A tyrosine on one of the target's helices lies beside a strand whose backbone is free to pair with a binder loop. The target is an IS110 family transposase from Hyphomicrobiales, possibly a single domain of it, and the binder is a nanobody. All structures here are modelled, and each verdict on binding is a prediction from those models rather than a measurement.

Target sequence: MTTGDRPELKPVNVGAAAIDIGSKMHMAAVNPACTDIPVRTFGTFTEDLHHLTDWFKACGVTSVAMESTGVYWIPVYEILEQRGFEVILVNARYAKNVPGRKSDVSDAAWLRQLHSYGLLRGSF

Starting nanobody: DVQLVESGGGSVQAGGSLRLSCAASGKTDDILMVGWFRQAPGKEREGVAAGFTARPKTYYADSVKGRFTVSLDNAENTVYLQMNSLKPEDTALYYCAAAENLRSTALRPEHYDYWGQGTQVTVSS

Co-folded model of the target and the binder:
Amino acid sequence: MTTGDRPELKPVNVGAAAIDIGSKMHMAAVNPACTDIPVRTFGTFTEDLHHLTDWFKACGVTSVAMESTGVYWIPVYEILEQRGFEVILVNARYAKNVPGRKSDVSDAAWLRQLHSYGLLRGSF
Amino acid sequence: DVQLVESGGGSVQAGGSLRLSCAASGKTDDILMVGWFRQAPGKEREGVAAGFTARPKTYYADSVKGRFTVSLDNAENTVYLQMNSLKPEDTALYYCAAAENLRSTALRPEHYDYWGQGTQVTVSS
Repeated sequence: MTTGDRPELKPVNVGAAAIDIGSKMHMAAVNPACTDIPVRTFGTFTEDLHHLTDWFKACGVTSVAMESTGVYWIPVYEILEQRGFEVILVNARYAKNVPGRKSDVSDAAWLRQLHSYGLLRGSF
Repeated sequence: DVQLVESGGGSVQAGGSLRLSCAASGKTDDILMVGWFRQAPGKEREGVAAGFTARPKTYYADSVKGRFTVSLDNAENTVYLQMNSLKPEDTALYYCAAAENLRSTALRPEHYDYWGQGTQVTVSS
């Protein structure tokens, strides 16, 4: 190990995932190192949410950040907590105000990236 | 900005009851989670009970389950902690706290944004 190299920024939460909650479907993102298809869409019915959480388990997810308008997050929160994940419902303004977002990154992938770097704290 | 003011602390014999109140004022519409914490002299602050403002979901430390109940009165912007069957080990300064983000790890003090001044609870044997 050399001490002369400048350290890179590294994720603090490799098991981070995120969900962009919708009324008709959910878009979920996992660590791209886990799968060739790190962003997927899921339906909103209970069996769809169990498929989503099965996928999270297969990808080594431990902590899930969610962003939602309205109340559609509630069934997702309940299933995620029941399945043993740490869950964070994020104030909608936090993710939009963090600089450095690339224009081709989905909202779910961006939220997961913020979560993976520990940038979703309650009091900035 | 949110201000939290606790009241209802005092001295009581073991086995007794107290009810703590926490009045919230300011921009309370952004608050998604509220909690009660306590700190005994020489110890770290620890989570006691917490709840969501949007639904009746509550969390309790194992040491208080079945004895303490957190409840919210949204009309009065007030959070309560009913403490029954009090033990000397419950002696501490009790704090009310509130958070803008909601977290399943609701009893960790680092997840809270706003804090009250604390109210002392003393339980004599």

Residues are numbered sequentially along each chain, without an antibody numbering scheme. The tyrosine is target Y77, which binder F52 and Y59 meet from CDR2, while nearby K57 and R55 form salt bridges with target E81 and E78. CDR3 runs along the strand, with binder L102 and S104 hydrogen-bonded to the backbone of target L89 and V87. Every swap is made in the binder, and each candidate is built on and compared with the current lead, initially the starting nanobody.

## Candidate 1: R103→W

The predicted binding call for R103→W is a gain. In CDR3, the arginine rests against target I88 and hydrogen-bonds to the backbone of L120. Tryptophan gives up that bond but lies across target E86, I88 and R121. Its broad ring probably suits a surface formed by isoleucine and the carbon stems of charged side chains. This candidate becomes the current lead.

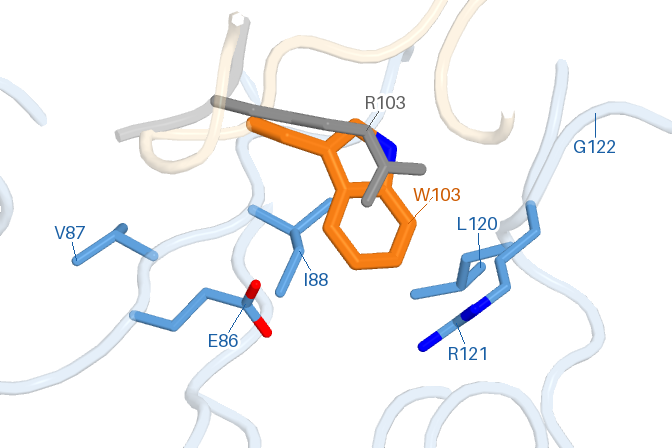
R103→W near target E86, I88, L120 and R121, with the old side chain gray, the new one orange and target residues blue. Dashes in these pictures mark polar contacts in a single prediction; the description keeps to bonds found in a majority of the models.

## Candidate 2: H111→T

Our model suggests that H111→T severely hinders recognition of the target. This CDR3 histidine only grazes target E86, yet with threonine no reliable complex emerges. So faint a contact does not explain the loss, though the histidine may help shape the loop. The swap is dropped.

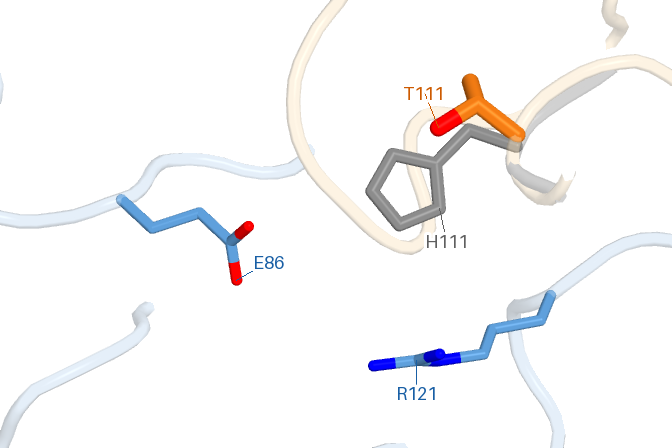
H111→T laid onto the earlier design's pose, near target E86 and R121.

## Candidate 3: F52→Y + S104→P

Predicted binding strength for F52→Y + S104→P is far lower than for the current lead. Binder F52 and S104 both lean on target Y77, and S104 also hydrogen-bonds to the backbone of V87. The variant has no dependable placement. Proline lacks the backbone NH used in strand pairing, and tyrosine adds a hydroxyl that needs room. Either could be responsible, and neither is kept.

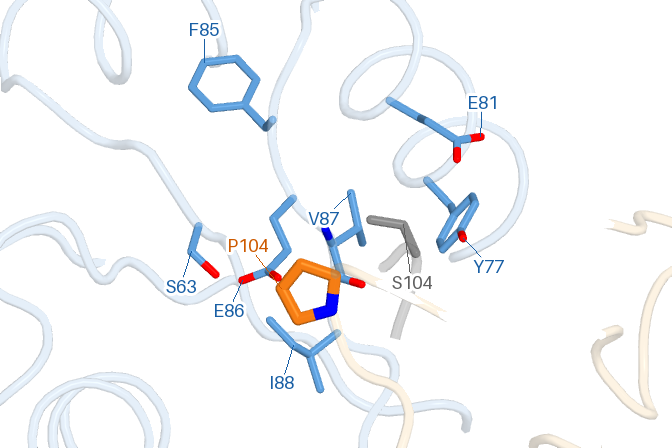
S104→P laid onto the earlier design's pose, near target Y77, E81 and V87.

## Candidate 4: E110→D

Introducing E110→D leaves predicted affinity about unchanged. The CDR3 glutamate brushes target R121 and G122, whereas the shorter aspartate forms a salt bridge with R121. Such pairs often yield little, because both charges must give up contact with water. The current lead keeps E110.

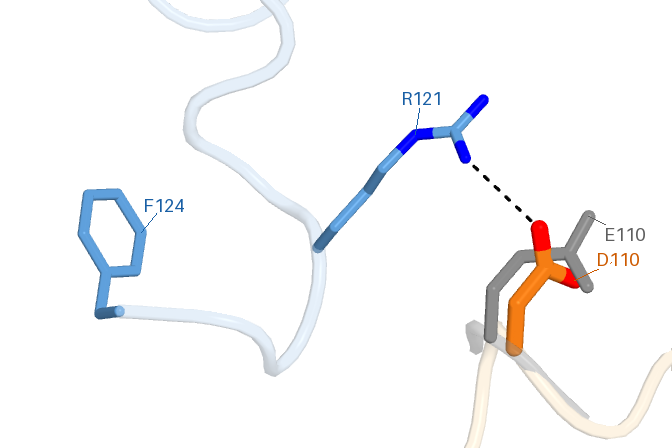
E110→D beside target R121 and F124.

## Candidate 5: Y59→H + L102→P

After Y59→H + L102→P, modelled binding deteriorates sharply. Binder Y59 hydrogen-bonds to target Y77 and E81, while L102 touches Y77 and pairs with the backbone of L89. With both replaced, the model cannot settle on a complex. Histidine has a shorter reach and proline cannot donate a backbone hydrogen bond, so both may contribute. The pair is discarded.

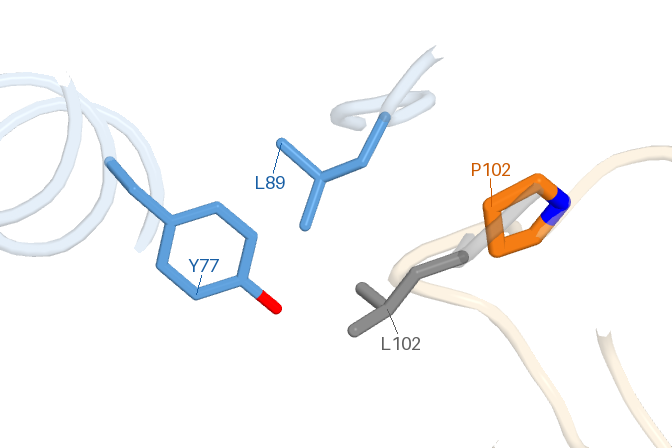
L102→P beside target Y77 and L89.

## Candidate 6: W103→Q

Following W103→Q, the complex shows greatly impaired predicted binding. The tryptophan covers target E86, I88 and R121, but the glutamine variant finds no convincing fit. A smaller, polar side chain presumably cannot replace the ring's nonpolar surface. W103 stays.

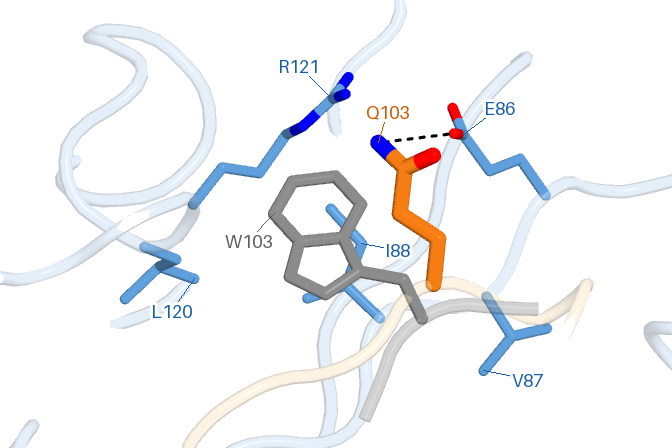
W103→Q among target E86, I88, L120 and R121.

## Candidate 7: R55→L + N101→E

The predicted binding call for R55→L + N101→E is a large loss. Binder R55 contacts target W73 and pairs with E78. In CDR3, N101 sits against target V90 and hydrogen-bonds to the backbone of N91 and L120. The variant, which removes a positive charge and adds a negative one, has no trustworthy pose. This comparison cannot separate the two swaps, and both are set aside.

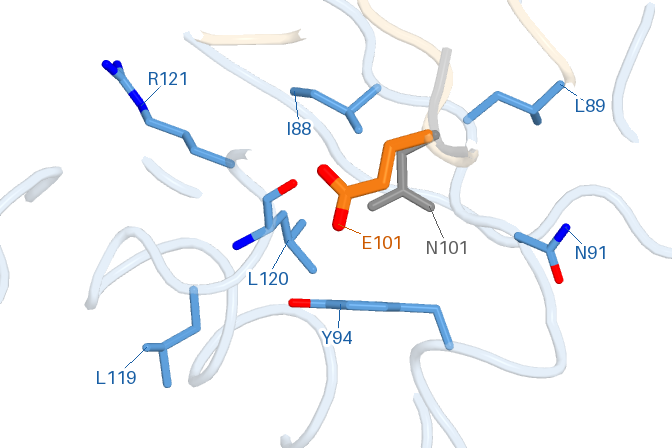
N101→E laid onto the earlier design's pose, near target L89, N91 and L120.

## Candidate 8: S104→L

Our model suggests that S104→L strongly hinders recognition of the target. Serine fits against target Y77 and V87 and bonds to the V87 backbone, whereas leucine yields no reliable complex. Leucine retains a backbone NH, so the likelier problems are its bulk and the missing hydroxyl. Together with the proline candidate, this suggests a tight position suited to a small polar residue. S104 remains.

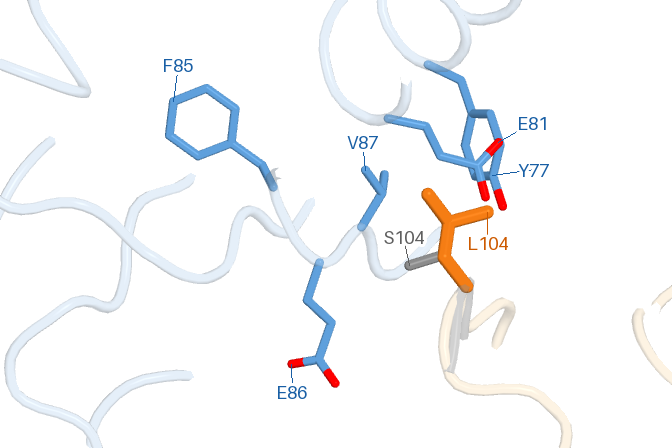
S104→L laid onto the earlier design's pose, near target Y77, E81 and V87.

## Candidate 9: Y59→L + T105→Q

Predicted binding for Y59→L + T105→Q is weaker than for the current lead. Leucine loses the tyrosine's hydrogen bonds to target Y77 and E81 and makes no lasting contact. Glutamine, in CDR3, still touches target E86 but lacks threonine's hydrogen bond to it.

Elsewhere, binder R55 gains contact with Y77, while F52, L102 and W103 lose their hold on target Y77, L89 and E86, respectively. Losing polar anchors may loosen the surrounding packing, though neither swap can be singled out. The current lead stands.

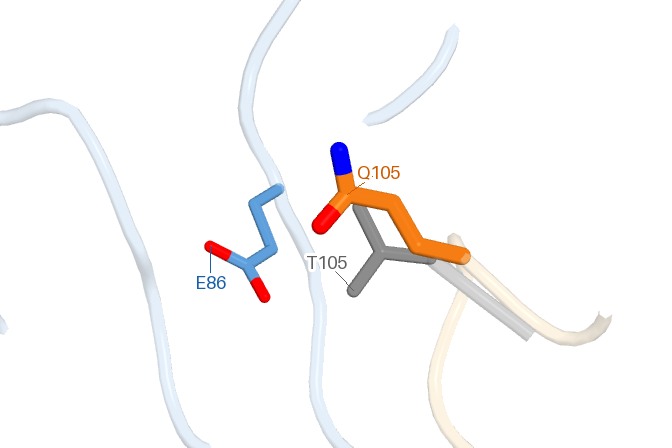
T105→Q beside target E86.

## Candidate 10: N101→E

Introducing N101→E alone greatly decreases predicted affinity. The asparagine links the backbone of target N91 and L120, and without it the model finds no secure placement. Its amide can both donate and accept hydrogen bonds, whereas the longer, charged glutamate normally only accepts. This swap would suffice to explain candidate 7, leaving the effect of R55→L unknown. N101 is retained.

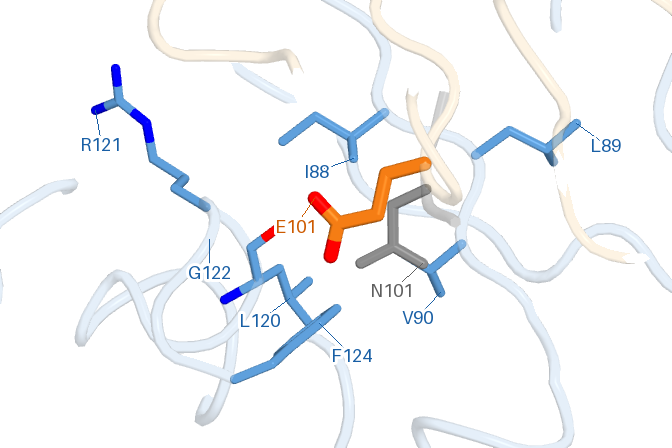
N101→E near target L89, V90, L120 and R121.

## Candidate 11: D30→S

After D30→S, modelled binding improves. In CDR1, the aspartate makes a backbone hydrogen bond to target N91 and a salt bridge with R93. Serine keeps the hydrogen bond and loses the bridge, so the contacts do not account for the gain. A small neutral residue may simply be easier to accommodate here. The new current lead carries S30 and W103.

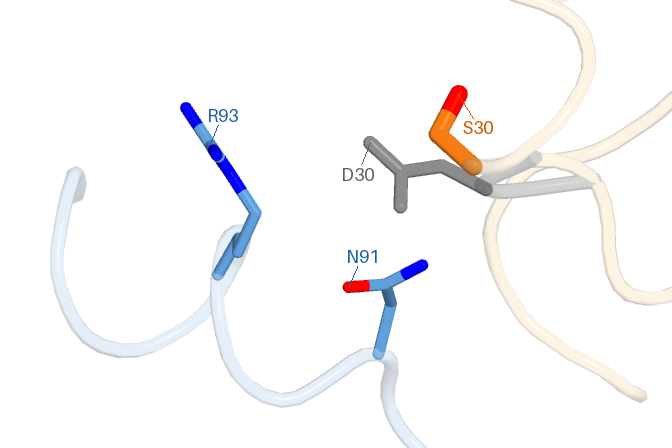
D30→S beside target N91 and R93.

## Candidate 12: T105→R

Following T105→R, the complex shows heavily impaired predicted binding. Arginine might seem a natural partner for target E86, but it only rests against it, forming no salt bridge and losing threonine's hydrogen bond. Glutamine loses the same bond in candidate 9, which suggests that a short hydroxyl-bearing side chain has the better geometry. T105 stays.

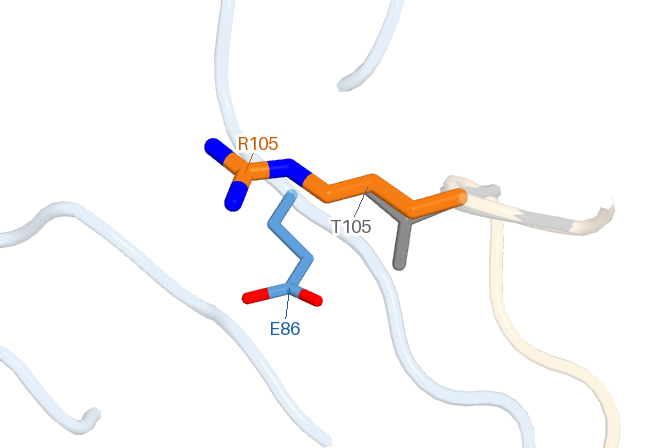
T105→R beside target E86.

## Candidate 13: R55→I + D113→S

The predicted binding call for R55→I + D113→S is a gain. Isoleucine keeps the arginine's contacts with target W73 and I74 but gives up the salt bridge to E78, and binder K57 now settles against Y77. At the end of CDR3, serine only skims target G122 and S123, as aspartate does. A compact hydrophobic residue plausibly suits the W73 and I74 patch, but neither swap is tested alone. Both enter the current lead.

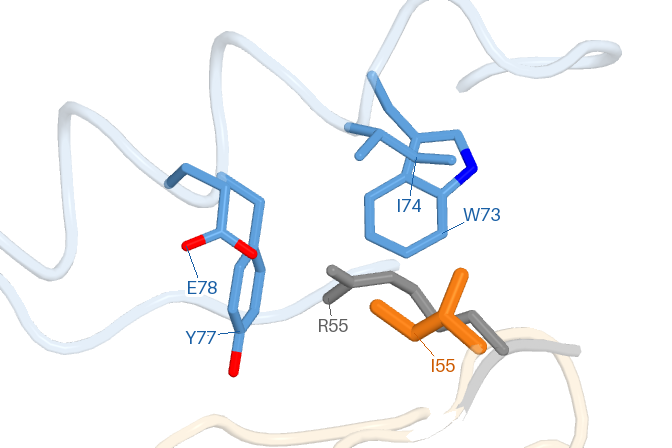
R55→I near target W73, I74, Y77 and E78.

## Candidate 14: Y59→V + L102→V

Our model suggests that Y59→V + L102→V markedly hinders recognition of the target. V59 has no persistent contact, forfeiting the bonds to target Y77 and E81, while V102 preserves both the packing and the backbone bond with L89. Binder S30, F52 and W103 also lose contacts with target N91, Y77 and L120, respectively. The local changes point toward position 59, although the shorter residue at 102 may contribute. Neither swap is carried forward.

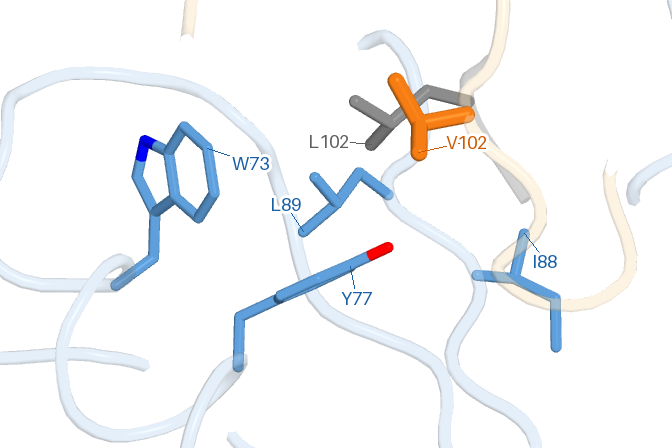
L102→V near target W73, Y77, I88 and L89.

## Candidate 15: F52→R

Predicted binding strength for F52→R falls far below that of the current lead. Phenylalanine lies against target Y77, and the arginine variant has no dependable pose. A flexible, charged side chain is probably a poor substitute for a rigid nonpolar ring at this spot. F52 is kept.

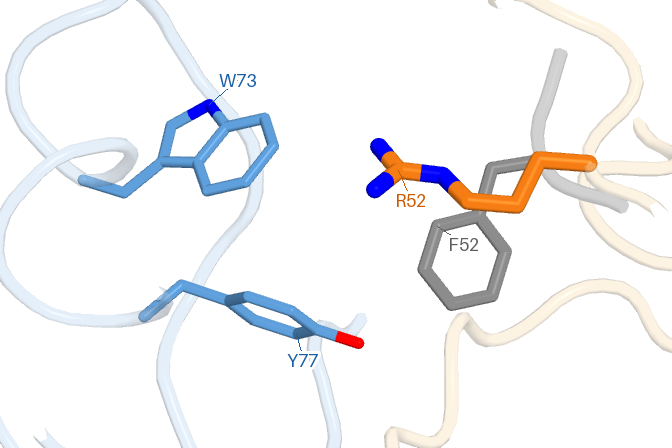
F52→R beside target W73 and Y77.

## Candidate 16: W103→R

Introducing W103→R sharply decreases predicted affinity. Tryptophan now spans target E86, I88, L120 and R121, and restoring arginine leaves no convincing complex. The direction agrees with candidate 1. Yet the starting nanobody does dock with arginine here, so the intervening swaps may have increased reliance on the ring. W103 remains.

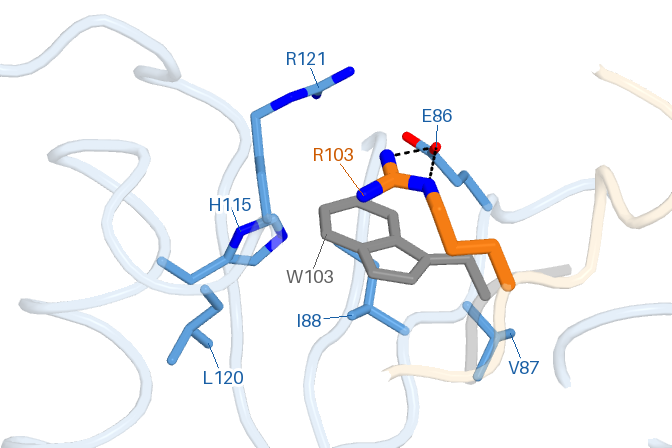
W103→R among target E86, I88, L120 and R121.

## Candidate 17: N101→M + W103→D

After N101→M + W103→D, modelled binding deteriorates severely, and no reliable placement is found. Methionine lacks the amide that bonds to the backbone of target N91 and L120. Aspartate replaces the ring over target I88 with a negative charge near E86. Other single swaps at both positions also fare badly, so either could be enough. Both are dropped.

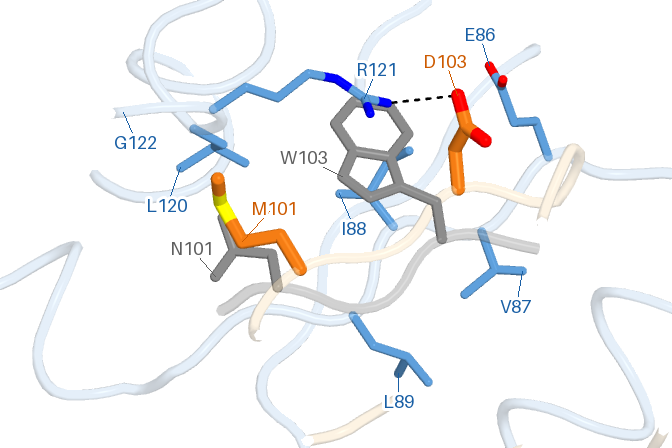
N101→M + W103→D near target E86, I88, L89, L120 and R121.

## The resulting design

The best design overall is candidate 13, carrying D30→S + R55→I + R103→W + D113→S. It has a confidently modelled interface and is predicted to bind far better than the starting nanobody.

Final nanobody: DVQLVESGGGSVQAGGSLRLSCAASGKTDSILMVGWFRQAPGKEREGVAAGFTAIPKTYYADSVKGRFTVSLDNAENTVYLQMNSLKPEDTALYYCAAAENLWSTALRPEHYSYWGQGTQVTVSS

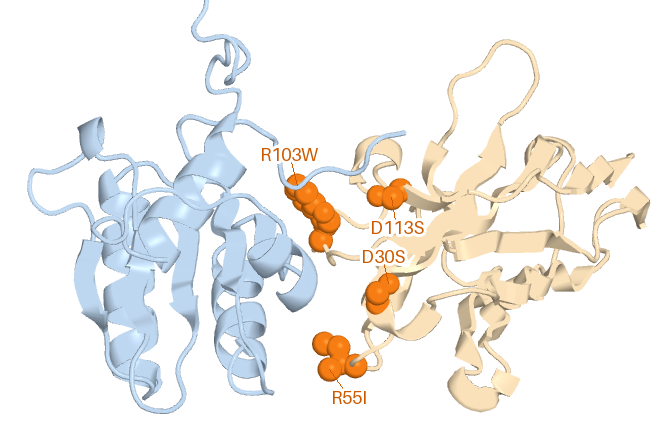
The final complex, with the target pale blue, the binder pale orange and side chains that differ from the start as orange spheres.

## What this target wants

Along the target's strand, the predictions favor a CDR3 that pairs with the backbone of V87 and L89. Binder position 101 calls for an asparagine reaching the backbone of target N91 and L120, and 103 for a large aromatic over I88 and its neighbors. Leucine at 102, a small serine at 104 and threonine at 105, bonded to target E86, complete this stretch.

On the helix, they favor binder F52 against target Y77, and binder Y59 bonding to Y77 and E81, although Y59 is only ever changed alongside another residue. Isoleucine at 55 is compatible with target W73 and I74, with its credit shared with S113. Serine is preferred to aspartate at 30, and H111 is worth keeping for reasons that remain unclear.

The predictions argue against charge at 52, 101 or 103, bulk at 104, long side chains at 105 and, less directly, proline in the paired stretch. Salt bridges are a poor guide here: adding one to target R121 makes no clear difference, and designs that give up those to R93 and E78 are predicted to bind better.